# Reading a minibinder's interface with a PTS subunit

## The starting interface

The starting design is a 70-residue minibinder that lays two helices against its target, the PTS lactose/cellobiose transporter subunit IIA from Metabacillus.

Target: MVQEKRRIKIVQDLELIPFQIISEVGAARSSFMEALMHGRKGEYAEAKEKVLEAQAYLSAGHKVHAGLVQKEAAGEEVKVTLLMVHAEDLMITTETMGEMVKEMIHMYKEFRRS

Starting design: SLIEFLMRAVKEQYEQDVRLVERSLKDIDAADDDDDDEKANEIREEARELLPMLEYNYERQMRGIREFAQ

Predicted structure:
Amino acid sequence: MVQEKRRIKIVQDLELIPFQIISEVGAARSSFMEALMHGRKGEYAEAKEKVLEAQAYLSAGHKVHAGLVQKEAAGEEVKVTLLMVHAEDLMITTETMGEMVKEMIHMYKEFRRS
Amino acid sequence: SLIEFLMRAVKEQYEQDVRLVERSLKDIDAADDDDDDEKANEIREEARELLPMLEYNYERQMRGIREFAQ
């Protein structure tokens, strides 16, 4: 569908949502990796702190995404862009990454206690 | 190896992130801003702030993977 440039309407909230999700989820991914590094070194208090930090970032990303879902449920047209698909993909894969990181840290703790 | 796979995946994800954000900036810059200059400027600023954050997070992730491997 071709849009006339003179009357292009900026989809304000929809265009911001992917950027905000990517920002929060990217920070979560980095904090998860740092948590794993701390766990491997036996620094479990630091690892726990980084997991909590990552979960807070991920929670912020989920809140932004929930705003999108509420707009669609209220009847607003939600345009699917490649950037939005990317943001959603990052959010889902980071949830899985976080569960794996927590389990790996738990395994480091159990290995060293045996 | 899993470590080599993870490093490649993180790098490819970072490159895709950057590509998509820069594409969005280009699209915003090409748009007519008669109706909503303040919103377009807000989006542009968000994307520009995101780019250095993507690089910083990439570096953190790569360091984490290397430390995990050692």

Binder helix 1 meets target H86, L90 and F19. Helix 2 runs from target L16 and F19, past S23 and S30, to M33, L36, M37 and R40. All structures and binding outcomes here are computed predictions, not measurements.

Each mutant is made from the parent, the best design so far, and every mutation is in the binder.

## Along helix 2 and its neighbors

Q: What does R60T, in helix 2, do?

A: Computed binding holds about level. R60 forms salt bridges with target E34 and E53, whereas threonine simply rests against target S30 and E34. The bridges appear dispensable, but the parent stays.

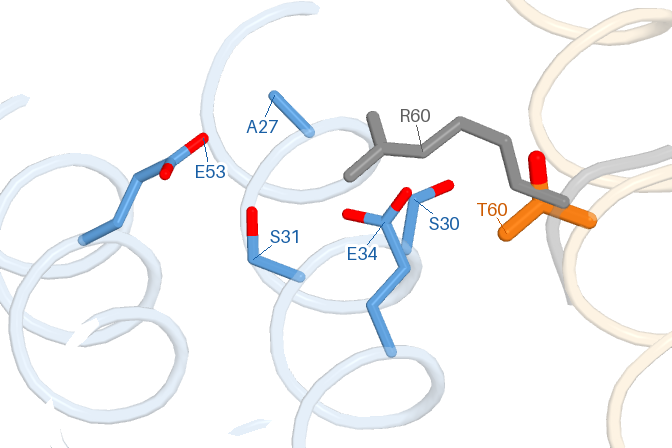
R60T, with the old side chain gray, the new one orange, and target residues including S30, E34 and E53 blue. Here and below, any dashes link polar atoms that lie close in one sampled model; the discussion ignores those that don't recur across predictions.

Q: How does Q61K, one position along, fare?

A: Computed binding goes down. Q61 lies against target R29, S30 and M33, and the mutant cannot be placed reliably. Lysine's positive charge may be unwelcome beside target R29.

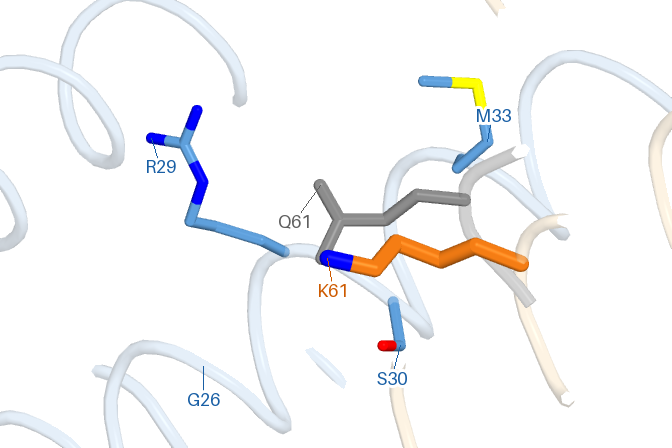
Q61K beside target R29, S30 and M33.

Q: What about R60K?

A: Predicted binding is essentially unchanged, and the parent stays. Lysine keeps the salt bridge to target E34 but gives up target E53 and S31, again suggesting a tolerant position.

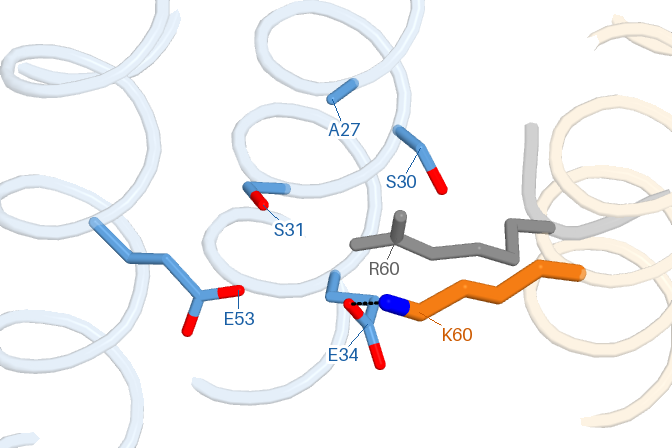
R60K near target S31, E34 and E53.

Q: What follows from A47V, earlier in helix 2?

A: The mutant is less likely to bind, by the model. A47 touches target F19, and valine's branched side chain may not fit there, though no dependable structure confirms this.

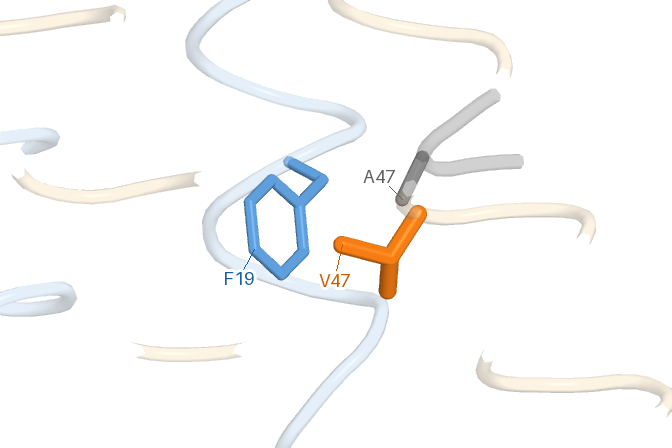
A47V next to target F19.

Q: How do D36T, E42W and G64W act together?

A: Computed binding falls. In the parent, loop residue D36 has no steady partner, E42 meets target L16, and G64 grazes target M33. Two bulky tryptophans could crowd the interface, but the mutant's placement is uncertain and no mutation can be singled out.

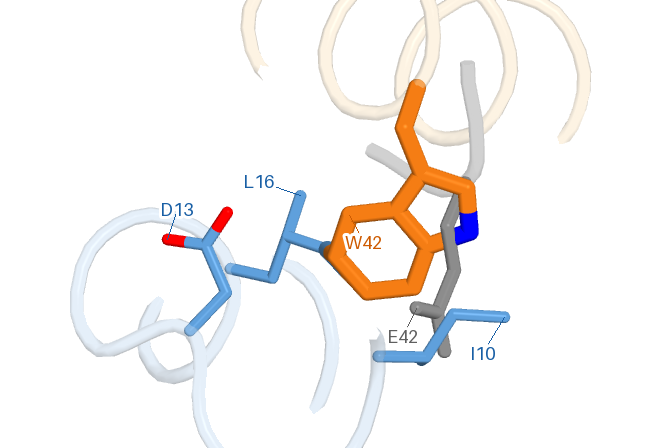
E42W with target I10, D13 and L16.

Q: What happens with L20G, R23Q and N57F?

A: The model rates binding as less likely and settles on no clear arrangement. In the parent, L20 rests on target H86, R23 brushes target L82, and N57 hydrogen-bonds to target S30. Glycine removes a packing side chain and phenylalanine replaces a polar one, so either could contribute.

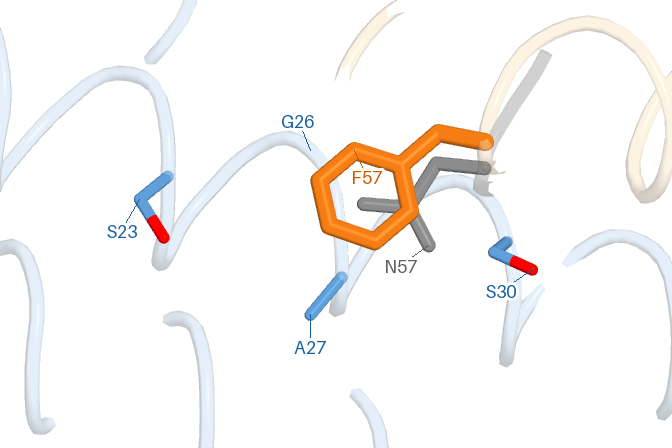
N57F among target S23, G26, A27 and S30.

Q: And A47S, R60K and E67G?

A: Predicted binding drops, with no trustworthy complex. Since R60K alone is neutral, suspicion falls on the others. Serine puts a polar group by target F19, while glycine removes the side chain touching target M37 and may loosen the helix.

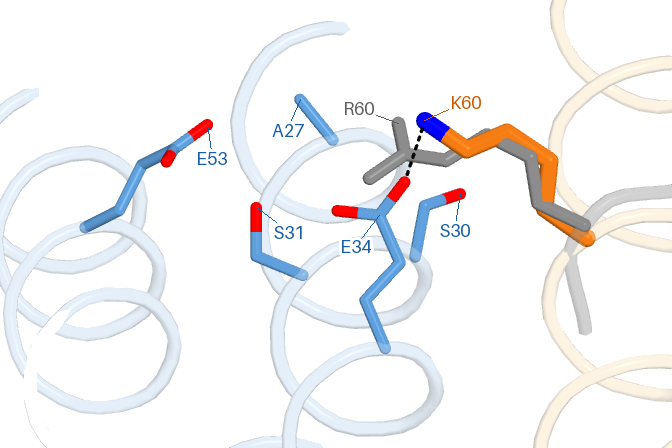
R60K facing target S30, E34 and E53.

## The two ends of helix 2

Q: What is the effect of I43P?

A: Computed binding goes down. I43 nestles against target E15, L16 and F19, whereas the mutant has no reliable placement. Proline probably disturbs both that packing and the helix backbone.

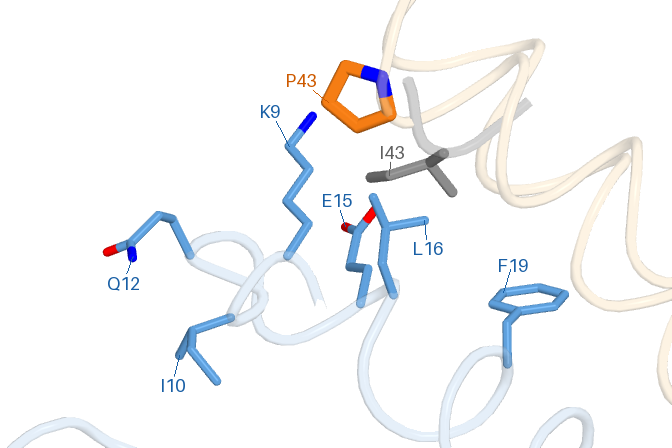
I43P near target E15, L16 and F19.

Q: What is the effect of F68M?

A: Computed binding goes up, and this mutant becomes the parent. Methionine keeps the packing with target L36 and R40 and the backbone hydrogen bond to R40, while trading target Y108 for M37. A flexible nonpolar chain may follow this surface better than a rigid ring.

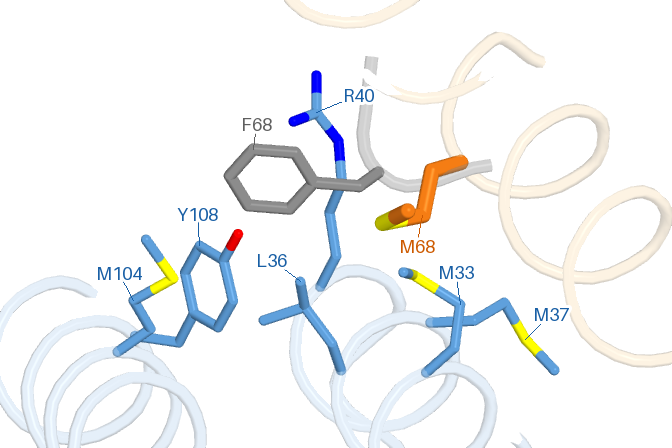
F68M with target L36, M37, R40 and Y108.

## The surface from target F19 to S30

Q: How do D17A, L50K and R60K fare on the F68M parent?

A: Predicted binding falls sharply, leaving no convincing complex. Alanine cannot make D17's side-chain hydrogen bond to target H86, and L50K puts a charge where leucine covers target F19, I22 and S23. Either is a likelier cause than R60K.

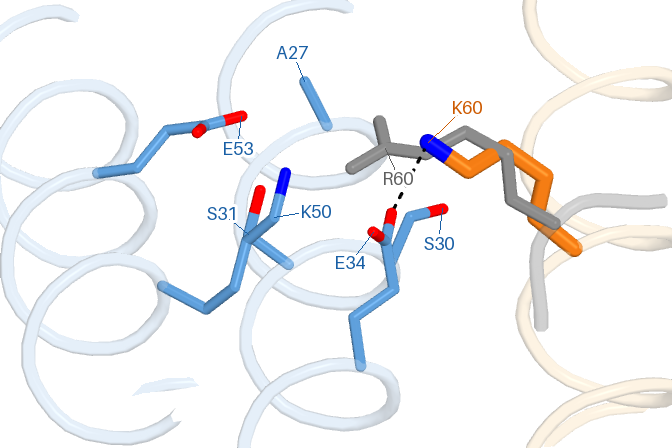
R60K beside target E34, K50 and E53.

Q: What comes of E46Y, N57V and Q61N?

A: The mutant is far less likely to bind, by the model. In the parent, E46 lies on target L16 and F19, N57 bonds to target S30, and Q61 reaches target M33. With all three altered and the new arrangement uncertain, the cause is unresolved.

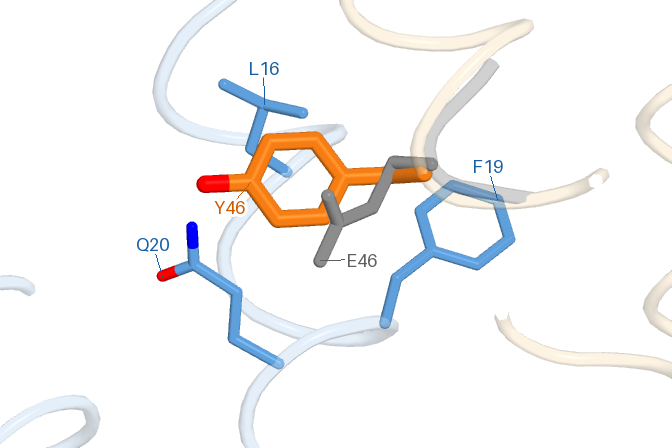
E46Y, laid onto the parent's pose, with target L16, F19 and Q20.

Q: What does V21K, in helix 1, do?

A: Computed binding goes down steeply. Valine sits against target F19, while lysine hardly meets it. Replacing nonpolar packing with a charge probably costs more than a new salt bridge from binder R63 to target E34 repays.

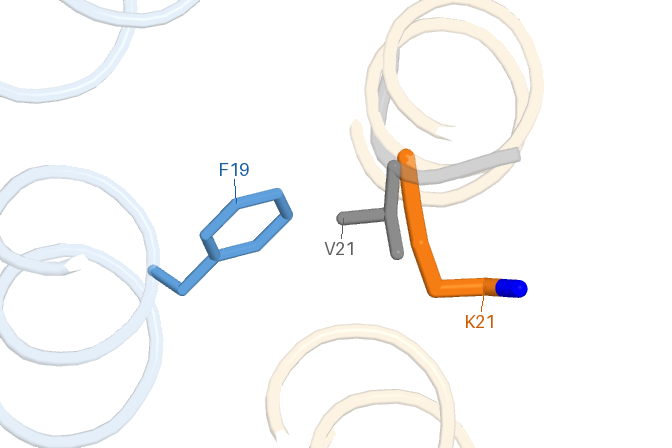
V21K beside target F19.

Q: What about V21I with E46R and R60K?

A: Modelled binding is much weaker, and the mutant's position is unclear. V21 and E46 both touch target F19 in the parent, so extra bulk or reversed charge may upset that patch. Their effects cannot be separated.

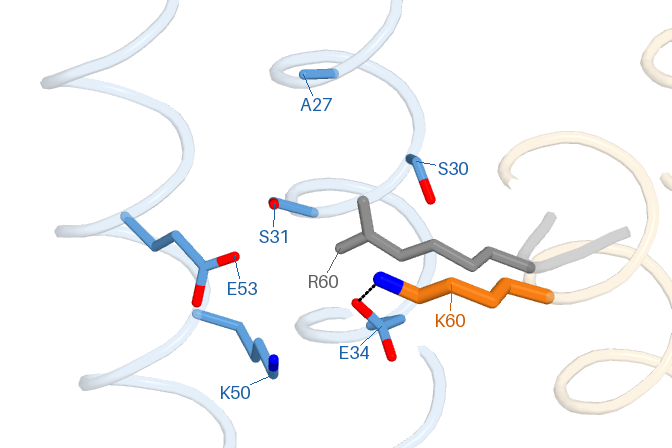
R60K with target S30, E34 and K50.

Q: How do Q13V, M53H and R60K compare with the parent?

A: Computed binding stays about the same, and none is carried forward. Histidine hydrogen-bonds to target S23, which methionine only skims, and lysine keeps the bridge to target E34. However, valine loosens the contact with target L90, and binder N57 loses its bonds to target S30. Gains and losses may cancel.

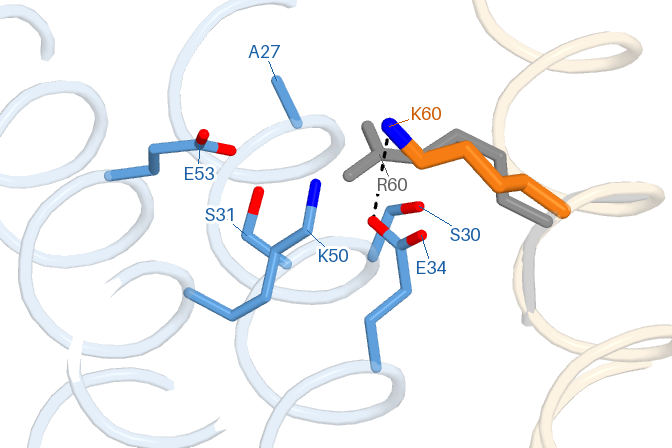
R60K alongside target S30, S31 and E34.

Q: What results from A40V, N57F and Q61L?

A: Predicted binding drops a long way, with no dependable structure. A40 has no steady target contact, but N57 and Q61 flank target S30. Making both nonpolar may deprive that serine of hydrogen-bond partners.

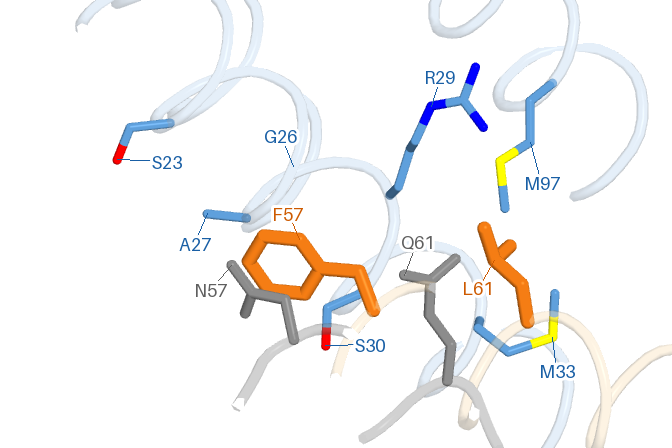
N57F and Q61L around target G26, R29, S30 and M33.

Q: And N57R alone?

A: The model finds binding far less likely. Arginine reaches the backbone of target S23 but gives up asparagine's hydrogen bonds to target S30. Binder S24 also loses target F19, and binder R60 loses contacts with target S30 and S31, suggesting that the long side chain shifts the fit.

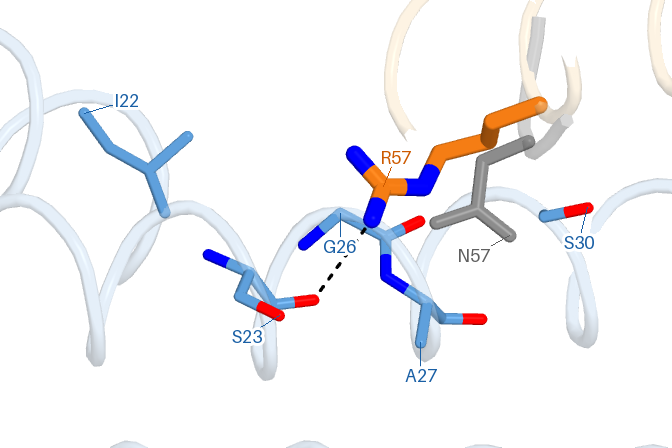
N57R near target S23, G26, A27 and S30.

## Around target M33 and S30

Q: What does G64A, late in helix 2, do?

A: Computed binding goes up greatly, and G64A joins F68M in the parent. Glycine only brushes target M37, whereas alanine contacts target M33, E34 and M37. Binder M68 also gains target M33, though binder Q61 loses target R29. The methyl group probably fills a gap and may steady the helix.

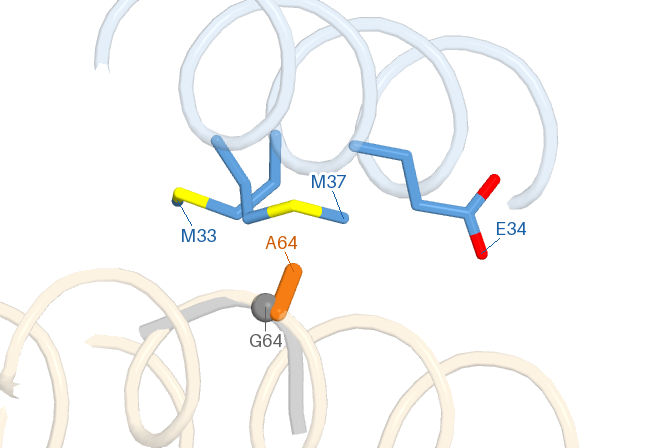
G64A with target M33, E34 and M37.

Q: What happens with L2F, D17S and N57D?

A: The mutant is more likely to bind, by the model, and all three are kept. Phenylalanine reaches nonpolar target L36 and M104, where leucine has no steady contact. Serine preserves the hydrogen bond to target H86. Aspartate, similar in size to asparagine, still bonds to target S30 and adds a salt bridge to target R6 and a bond to the backbone of target A27. No single mutation can claim the gain.

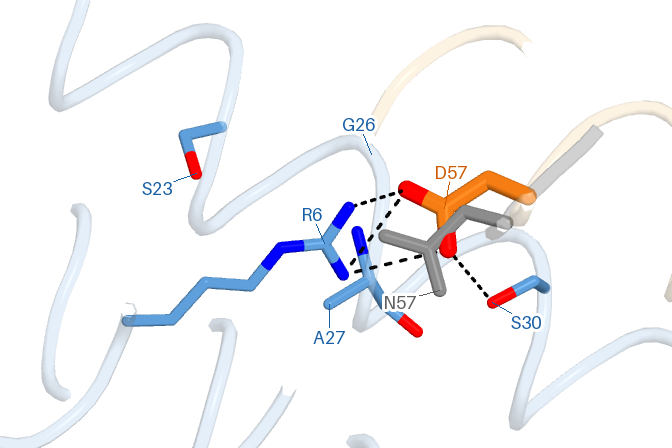
N57D with target R6, A27 and S30.

Q: What happens with L6P, M53K and A64L?

A: Computed binding goes down, so the parent stays. Proline loses L6's contact with target M33 and may distort helix 1, since binder F2 also leaves target L36 and M104. Lysine moves from methionine's partners, target K5 and R6, to target S23, perhaps through charge repulsion. Leucine keeps alanine's partners, and the individual effects remain unknown.

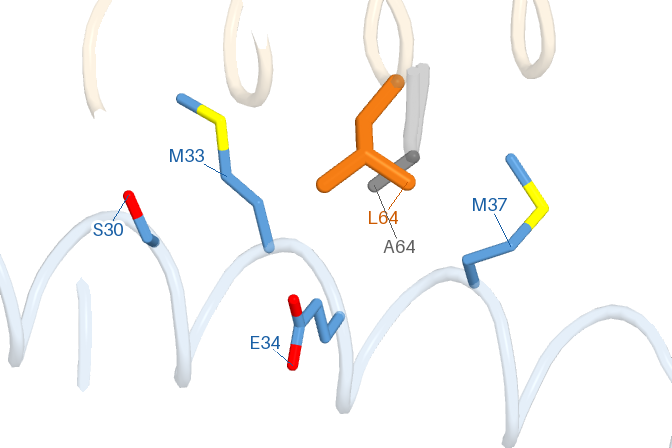
A64L against target M33, E34 and M37.

## The whole interface

The best design carries L2F, D17S, N57D, G64A and F68M. Its computed binding is far above the start's, and its interface is predicted with confidence.

Best design: SFIEFLMRAVKEQYEQSVRLVERSLKDIDAADDDDDDEKANEIREEARELLPMLEYDYERQMRAIREMAQ

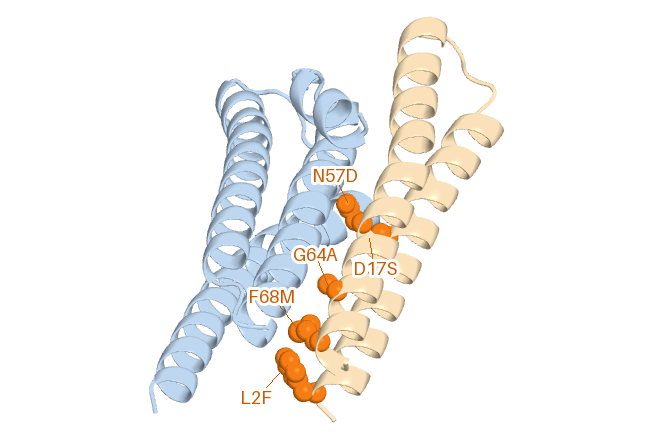
The whole complex, with the target pale blue, the binder pale orange, and side chains that differ from the start as orange spheres.

The predictions favor close, largely nonpolar packing on two target patches. Around target F19, that means keeping binder V21, I43, a small A47 and L50. Around target M33, L36 and M37, it means alanine at binder position 64 and methionine at 68, the two individually supported gains, with binder F2 and L6 alongside.

Between the patches, the model prefers a short polar side chain at binder position 57 to bond with target S30, and glutamine over lysine at 61. Aspartate or serine at binder position 17 can bond to target H86, while position 60 accepts arginine, lysine or threonine.

The predictions disfavor lysine at binder position 21, valine at 47, arginine at 57 and proline within the contacting helices. Nonpolar residues at 57 and bulky ones at 64 also look risky, although they appear only alongside other mutations.